Side-chain substitutions in a minibinder against SsgA

Sporulation protein SsgA, from Actinomycetota, presents a surface on which acidic side chains lie among hydrophobic ones. A binder has to cover the greasy groups without stripping water from the carboxylates and leaving them unpaired. Here an 83-residue minibinder was varied, and each mutant was compared with the baseline, meaning the best design up to that point. All structures and outcomes came from computation, not from experiment.

Target sequence: MSVIDDVDLRLVVPGDEGVQLTATLRFEASDPFAVEATFRAGAESISWVLGRDLLADGLHGDCGEGDVRVWPTVDRGRHVVMLQLSSPDGSALLAADATGLDAFLRRTYEAVPLGFEGDHLDLDSVVAKLLT

Starting binder: MEPYRVIYQFVLVRLPDGRFGVRAPRADPSFVSPTDARTVDELVEKFRRKGLTVTVEPDPRRRRTRLDVEGRGRLLRLYLFDR

A model of the two together, with the target as the first chain:
């Protein structure tokens, strides 16, 4: 069971209007703790896997630490969720449409409700994903 | 190919039988998936035996311990809170 949707967002560039992008968000019930976000730039794409609950918490308050921080704000008169993504190669700041992200997340919680992730949680299975 | 960062975050809890269980951070505390492990050292040994990098970071200010388990550009982060 998959939930897939596109969410509009803007790459924030200091002193500039930034770049409008679309991210494809993918959720699989077989891994209900994760959302894959694929950002496209021309012919290339970059994917991040983000915690579902982290994104949901980020709709309501500042959360996350280290490589991923998420918080809600108003950007250019619109409700957005900020995503600060960091890697050894650098960092990016993205302003995602809050309504679209919220709608996507609601669909994922309809597929696998909060508190029912335990049917899909197996520590050994998650650890196996770190080995592939 | 550029590695992407995968971060799984869970809470590690103690079950009445002495084993650790795992739950999602937002899940009801009663919805816990049990593991075979009874101590942090057992978890660390298990992960390291599989070739994973394990970092244990106590944080007394937040009253928790963070375990970071990393392999192939992916990160599993487990929080164990003080009772």
């Amino acid at each position: 069971m998959s939930v897939i949707d596109d969410v509009d967002l803007r790459l924030v560039v200091p002193g500039d209007e930034g770049v409008q992008l679309t991210a494809t968000l993918r959720f699989e019930a077989s891994d209900p703790f994760a959302v894959e976000a694929t950002f496209r730039a021309g012919a290339e794409s970059i994917s991040w896997v983000l915690g579902r609950d982290l994104l949901a918490d980020g709709l309501h308050g500042d959360c996350g630490e280290g490589d991923v921080r998420v918080w809600p704000t108003v950007d250019r008169g619109r409700h957005v969720v900020m995503l600060q993504l960091s890697s050894p190669d650098g960092s990016a700041l993205l302003a995602a449409d809050a309504t679209g992200l919220d709608a996507f997340l609601r669909r994922t919680y309809e597929a696998v409700p909060l508190g029912f992730e335990g049917d899909h949680l197996d520590l050994d299975s998650v650890v196996a994903k770190l080995l592939t | 190919m550029e590695p992407y960062r995968v971060i799984y975050q869970f809470v590690l809890v103690r079950l009445p039988d002495g084993r650790f269980g795992v739950r999602a951070p937002r899940a009801d505390p009663s919805f816990v998936s049990p593991t075979d492990a009874r101590t942090v050292d057992e978890l660390v040994e298990k992960f390291r035996r599989k070739g994973l990098t394990v970092t244990v970071e106590p944080d007394p200010r937040r009253r928790r311990t963070r375990l970071d388990v990393e392999g192939r550009g992916r990160l599993l982060r487990l929080y164990l809170f003080d009772r």

1. Introduced into the starting binder, Y4L was predicted to be a neutral change for binding. Neither tyrosine nor leucine at this loop position gave a reliable model of the complex, so there were no contacts to compare. The starting design remained the baseline.

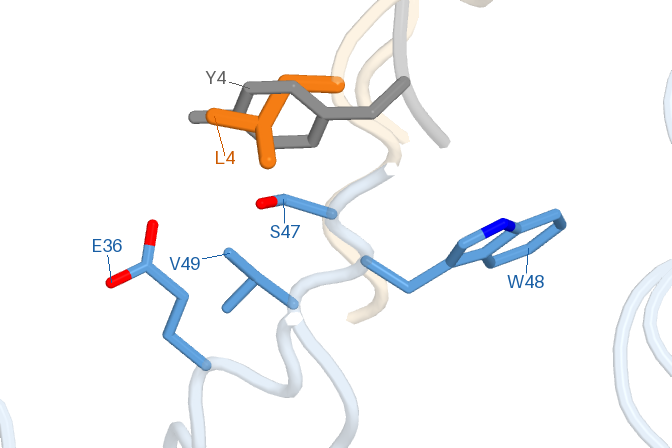
Y4L near target E36, S47, W48 and V49, with the old side chain in gray, the new one in orange and target residues in blue. Dashes in these pictures mark polar contacts in a single prediction; the text goes by what most predictions agree on, which may be fewer bonds.

2. The predicted effect of R26K on affinity was beneficial. The binder now took up a well-defined position, with this loop lysine grazing target L114 and G115. Both side chains are cationic, and so light a contact did not explain the gain. This mutant became the baseline.

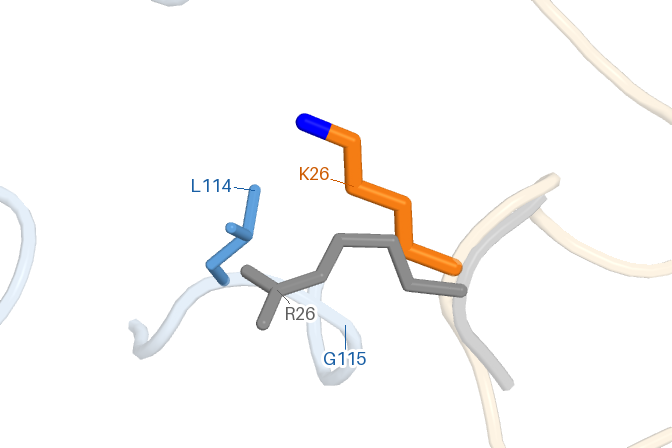
R26K beside target L114 and G115, with the old binder laid onto the new pose.

3. The Y8H/K26Y mutant looked, in the model, like a worse binder than the baseline. Binder Y8, in strand 1, had hydrogen-bonded to target D31 and lain against F33, L121, V126 and K129, while binder K26 had only brushed the target. The mutant could not be placed reliably and was dropped. Histidine may have been too small to replace tyrosine, but either substitution could have been responsible.

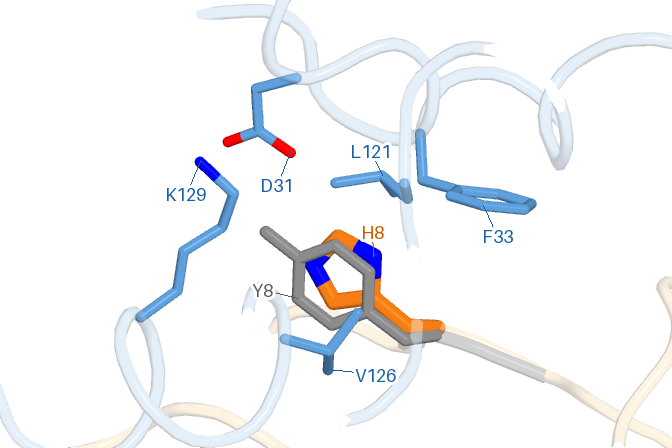
Y8H laid onto the earlier pose, among target D31, F33, L121, V126 and K129.

4. If A27V and V69A were made, binding would be expected to stay about the same. Binder loop residue 27 skimmed target G115 in either form. In strand 4, alanine kept little of valine's packing against target L130, and binder R74 lost a salt bridge to target D31. The pair was not kept.

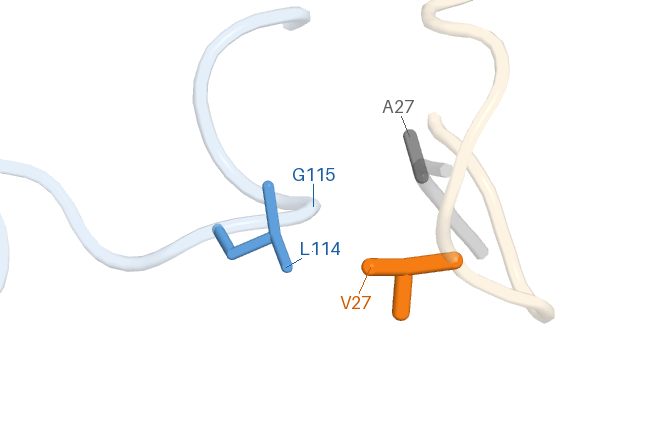
A27V near target L114 and G115, with the old binder laid onto the new pose.

5. F10M with L76W was worth a look, because it impaired predicted binding. Binder F10 in strand 1 had rested on target V126, and binder L76 in strand 5 on the helical target residues L123, V126 and L130. No dependable complex emerged, and the baseline stood. Losing a flat ring, adding a bulky indole, or both may have spoiled the fit.

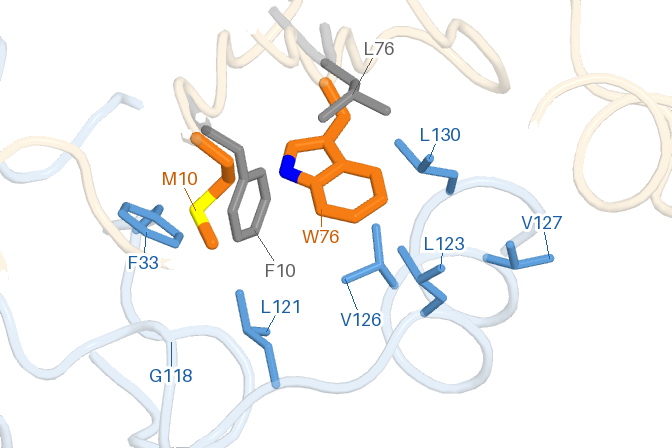
L76W and F10M with target F33, L123, V126 and L130.

6. Introduced together, R5M and G71V were a setback for predicted binding and were discarded. Binder loop residue R5 had packed against target W48 and shared a backbone hydrogen bond with G51, while binder G71 in strand 4 had just reached target L130. The mutant had no convincing placement, and the loss of charge could not be separated from the added bulk.

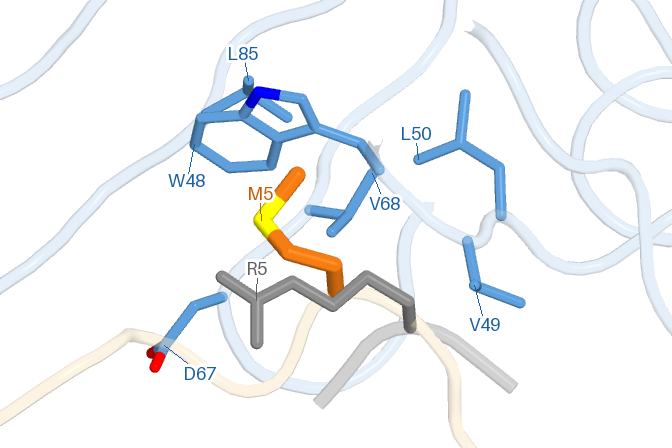
R5M near target W48, V49, D67 and V68.

7. The computed effect of F31R with T35Y on affinity was strongly beneficial. The old loop residues had hardly reached the target. Now binder R31 lay against target F116 and formed a salt bridge with D119, while binder Y35 covered target L123 and D124 and hydrogen-bonded to the latter. Each combined packing with a partner for a carboxylate, which plausibly suited this mixed surface, although their separate shares were unknown. Both entered the baseline.

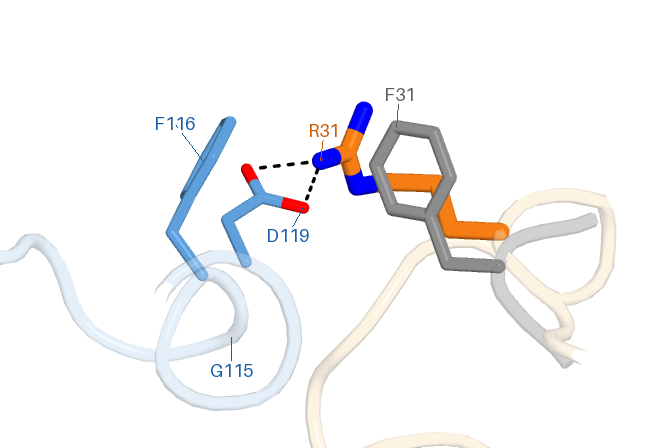
F31R with target G115, F116 and D119.

8. The Y35E/F47Y mutant was modelled as a far worse binder than the baseline and was rejected. Binder Y35 had engaged target L123 and D124, and binder F47 in helix 1 had contacted target V127. No reliable complex remained. Glutamate might have repelled target D124, and the added hydroxyl might have been awkward against a valine.

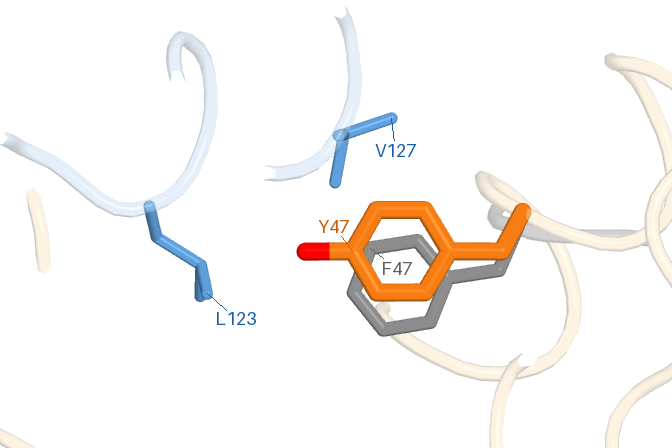
F47Y laid onto the earlier pose, beside target L123 and V127.

9. If A24L and Y35V were made, binding would be severely compromised, according to the prediction. Binder loop residue 24 moved from target G115 to F33, E117 and G118. Binder V35 still met target L123 but lost the packing and hydrogen bond with D124. That loss offered one explanation and crowding by leucine another. Neither substitution was retained.

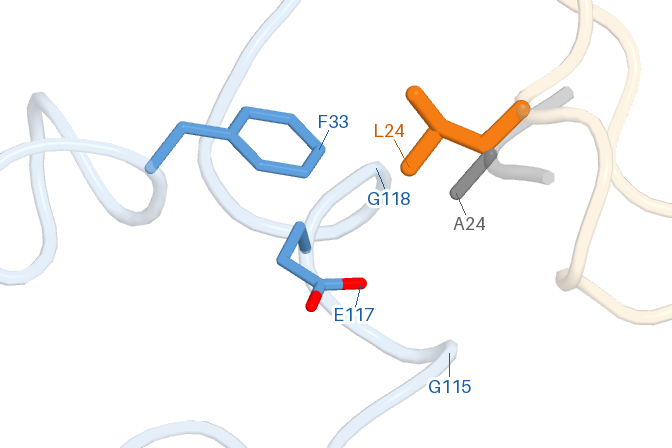
A24L with target F33, G115, E117 and G118.

10. R5L with R72H merited a look, because it weakened modelled binding. At binder position 5, leucine gave up arginine's salt bridge to target D67, its packing on W48 and V68, and its backbone bond to G51. In another loop, binder H72 kept contact with target L131 and T132 and added a hydrogen bond to the L130 backbone. The losses pointed toward position 5 without isolating it, and the baseline stood.

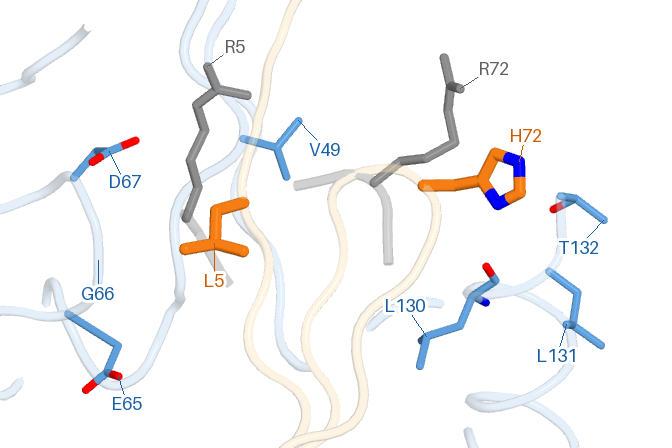
R5L and R72H with target V49, D67, L130, L131 and T132.

11. Introduced alone, L76F was a large setback for predicted binding and was not kept. The strand 5 phenylalanine reached target V127 and L130 as well as L123 and V126. However, binder P3 and Y4 lost contacts with target D67, and binder R5 its backbone bond to target G51. The larger ring may have gained local packing at the expense of the fit elsewhere.

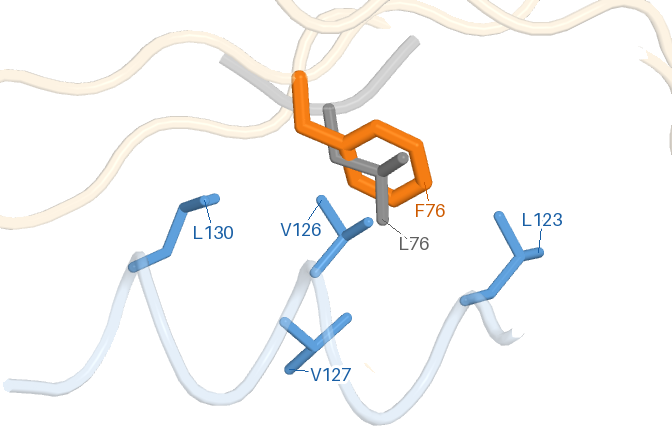
L76F against target L123, V126, V127 and L130.

12. The expected effect of Y4R with R31Q on affinity was strongly detrimental. Binder residue 4 exchanged a backbone hydrogen bond with target D67 for a salt bridge with E36. Neutral binder Q31 lost target F116 and D119 and merely grazed G115, and the whole binder shifted. The new ion pair apparently could not offset these changes, and the mutant was set aside.

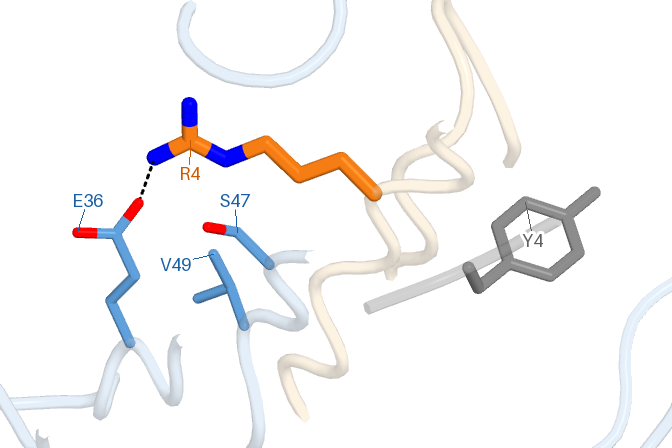
Y4R near target E36, S47 and V49, with the old binder laid onto the new pose.

13. The R74M mutant looked, by computation, like neither a better nor a worse binder than the baseline, which was retained. Methionine in strand 5 lay against target K129 and L130 as arginine had, suggesting that a long uncharged chain sufficed here. The backbone bond between binder Y4 and target D67 disappeared without evident cost.

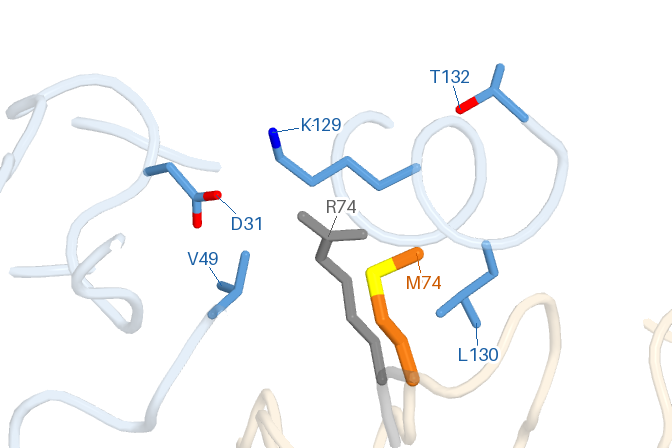
R74M with target D31, V49, K129, L130 and T132.

14. If L76W were made by itself, binding would be expected to suffer greatly. Binder L76 had fitted against target L123 and V126, whereas the tryptophan mutant found no credible placement and was dropped. Together with L76F, this suggested that the position had too little room for an aromatic ring.

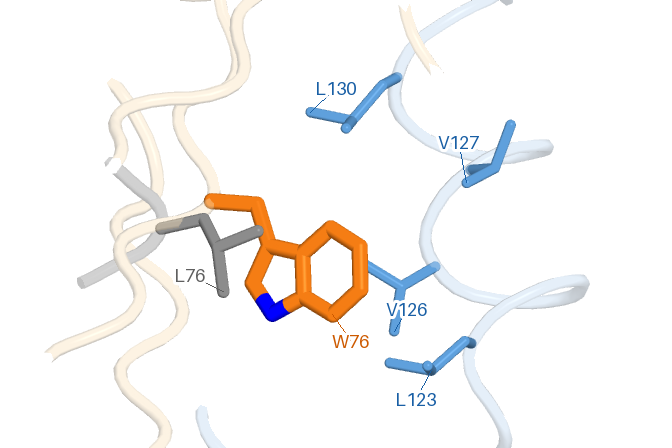
L76W with target L123, V126, V127 and L130.

15. Y8N with R74K was worth examining, because it impaired computed binding. Binder N8 lost tyrosine's hydrogen bond and broad packing, only brushing target D31, A34 and V126. Binder K74 gained hydrogen bonds to target T132 and the K129 backbone, and the binder shifted. Since position 74 had tolerated methionine, the missing ring seemed the likelier cause. The baseline was unchanged.

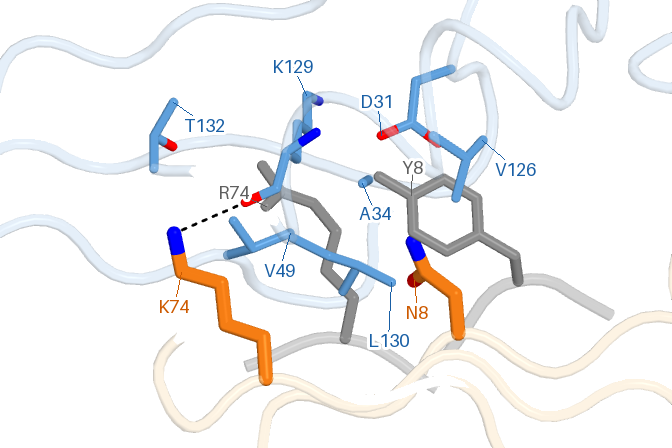
Y8N and R74K with target D31, A34, V126, K129, L130 and T132.

16. Introduced together, D41E and E70R were a large improvement for predicted binding, and both joined the baseline. Neither position, in helix 1 and strand 4 respectively, touched the target consistently before or after. Elsewhere, binder Y4 gained a hydrogen bond to target E65 and packing with E65 and G66, while binder R5 and V6 lost some contacts. A more positive net charge may have suited the acidic target, but direct contacts did not explain the result.

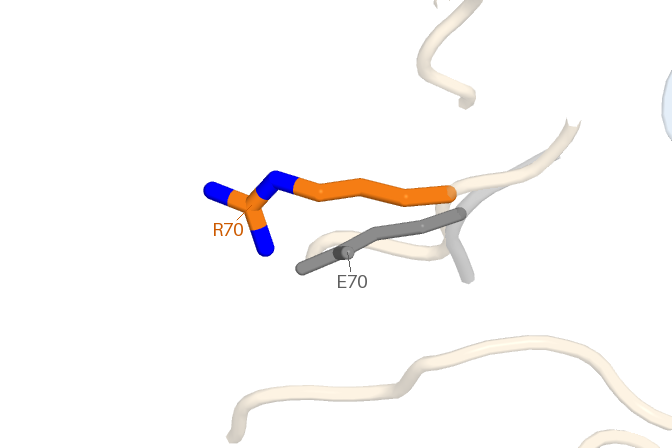
E70R, with no target residue close enough to be drawn.

17. The predicted effect of R5S with Y35T on affinity was sharply detrimental. Binder S5 lacked arginine's salt bridge to target D67, its hydrogen bond to the V49 backbone and its packing on W48. Binder T35 lost target D124 and scarcely reached L123. Both short side chains probably fell short of their partners, and neither was kept.

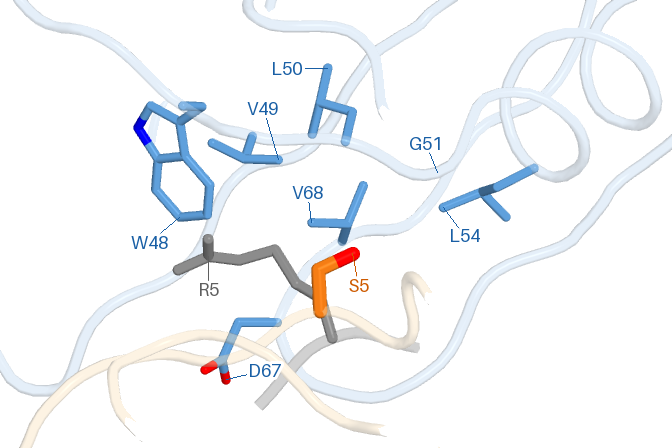
R5S near target W48, V49, G51, D67 and V68.

18. The L52E mutant looked like a far worse binder than the baseline in the prediction, and was discarded. This loop leucine had covered target L130 and L131, whereas glutamate retained only L131. Placing a carboxylate against these leucines probably cost hydration as well as hydrophobic contact.

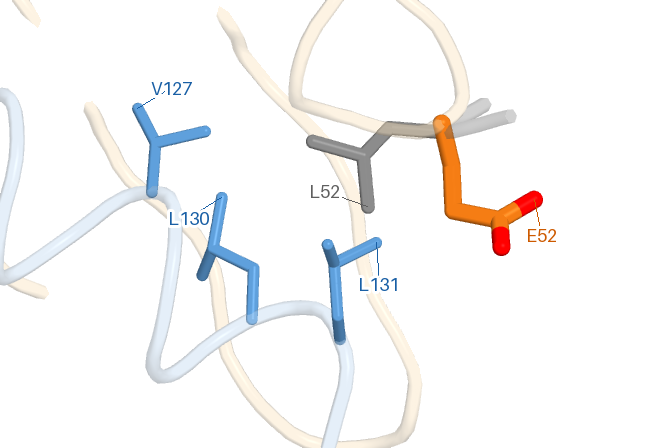
L52E with target V127, L130 and L131.

19. If I7K were made, binding would probably be compromised, the model indicated. Binder loop residue I7 had nestled against target F33, A34 and V49. Lysine left that patch to form a salt bridge with target E65, which apparently did not repay the lost packing. Isoleucine was retained.

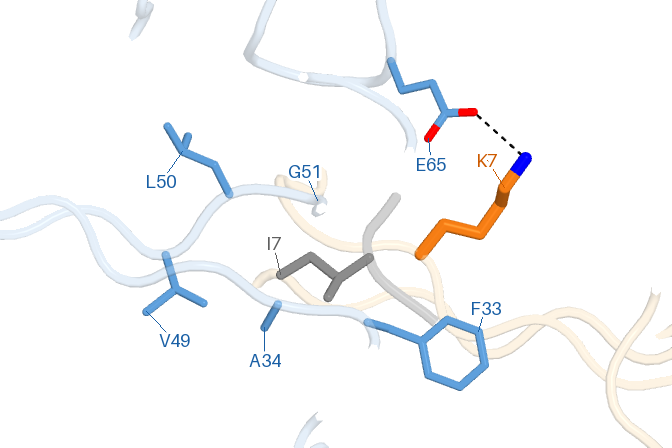
I7K with target F33, A34, V49 and E65.

The best design overall was mutant 16, which carried R26K, F31R, T35Y, D41E and E70R and was predicted to bind far better than the start.

Final binder: MEPYRVIYQFVLVRLPDGRFGVRAPKADPSRVSPYDARTVEELVEKFRRKGLTVTVEPDPRRRRTRLDVRGRGRLLRLYLFDR

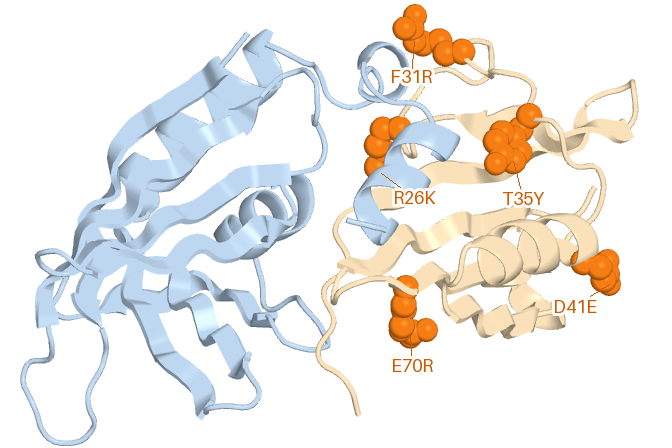
The final complex, with the target in pale blue, the binder in pale orange and side chains that differ from the start as orange spheres.

The predictions favored a hydrophobic center. Binder I7, Y8 and F10 gathered around target F33, with Y8 also offering a hydrogen bond to target D31. Binder F10, F47, L52 and L76 covered the helical target residues L123, V126, V127, L130 and L131. Single substitutions supported aliphatic side chains at binder positions 7, 52 and 76.

Around that center, the models preferred long side chains that could both pack and pair with an acid: binder R5 with target D67, binder R31 with target D119, and binder Y35 with target D124. That evidence, like the case for binder Y8, came from paired substitutions. Lysine at binder position 26 and the D41E/E70R pair were also favored, for less clear reasons. The predictions argued against aromatic bulk at binder position 76, lysine at 7 and glutamate at 52, and more tentatively against shorter side chains at 5, 8, 31 and 35.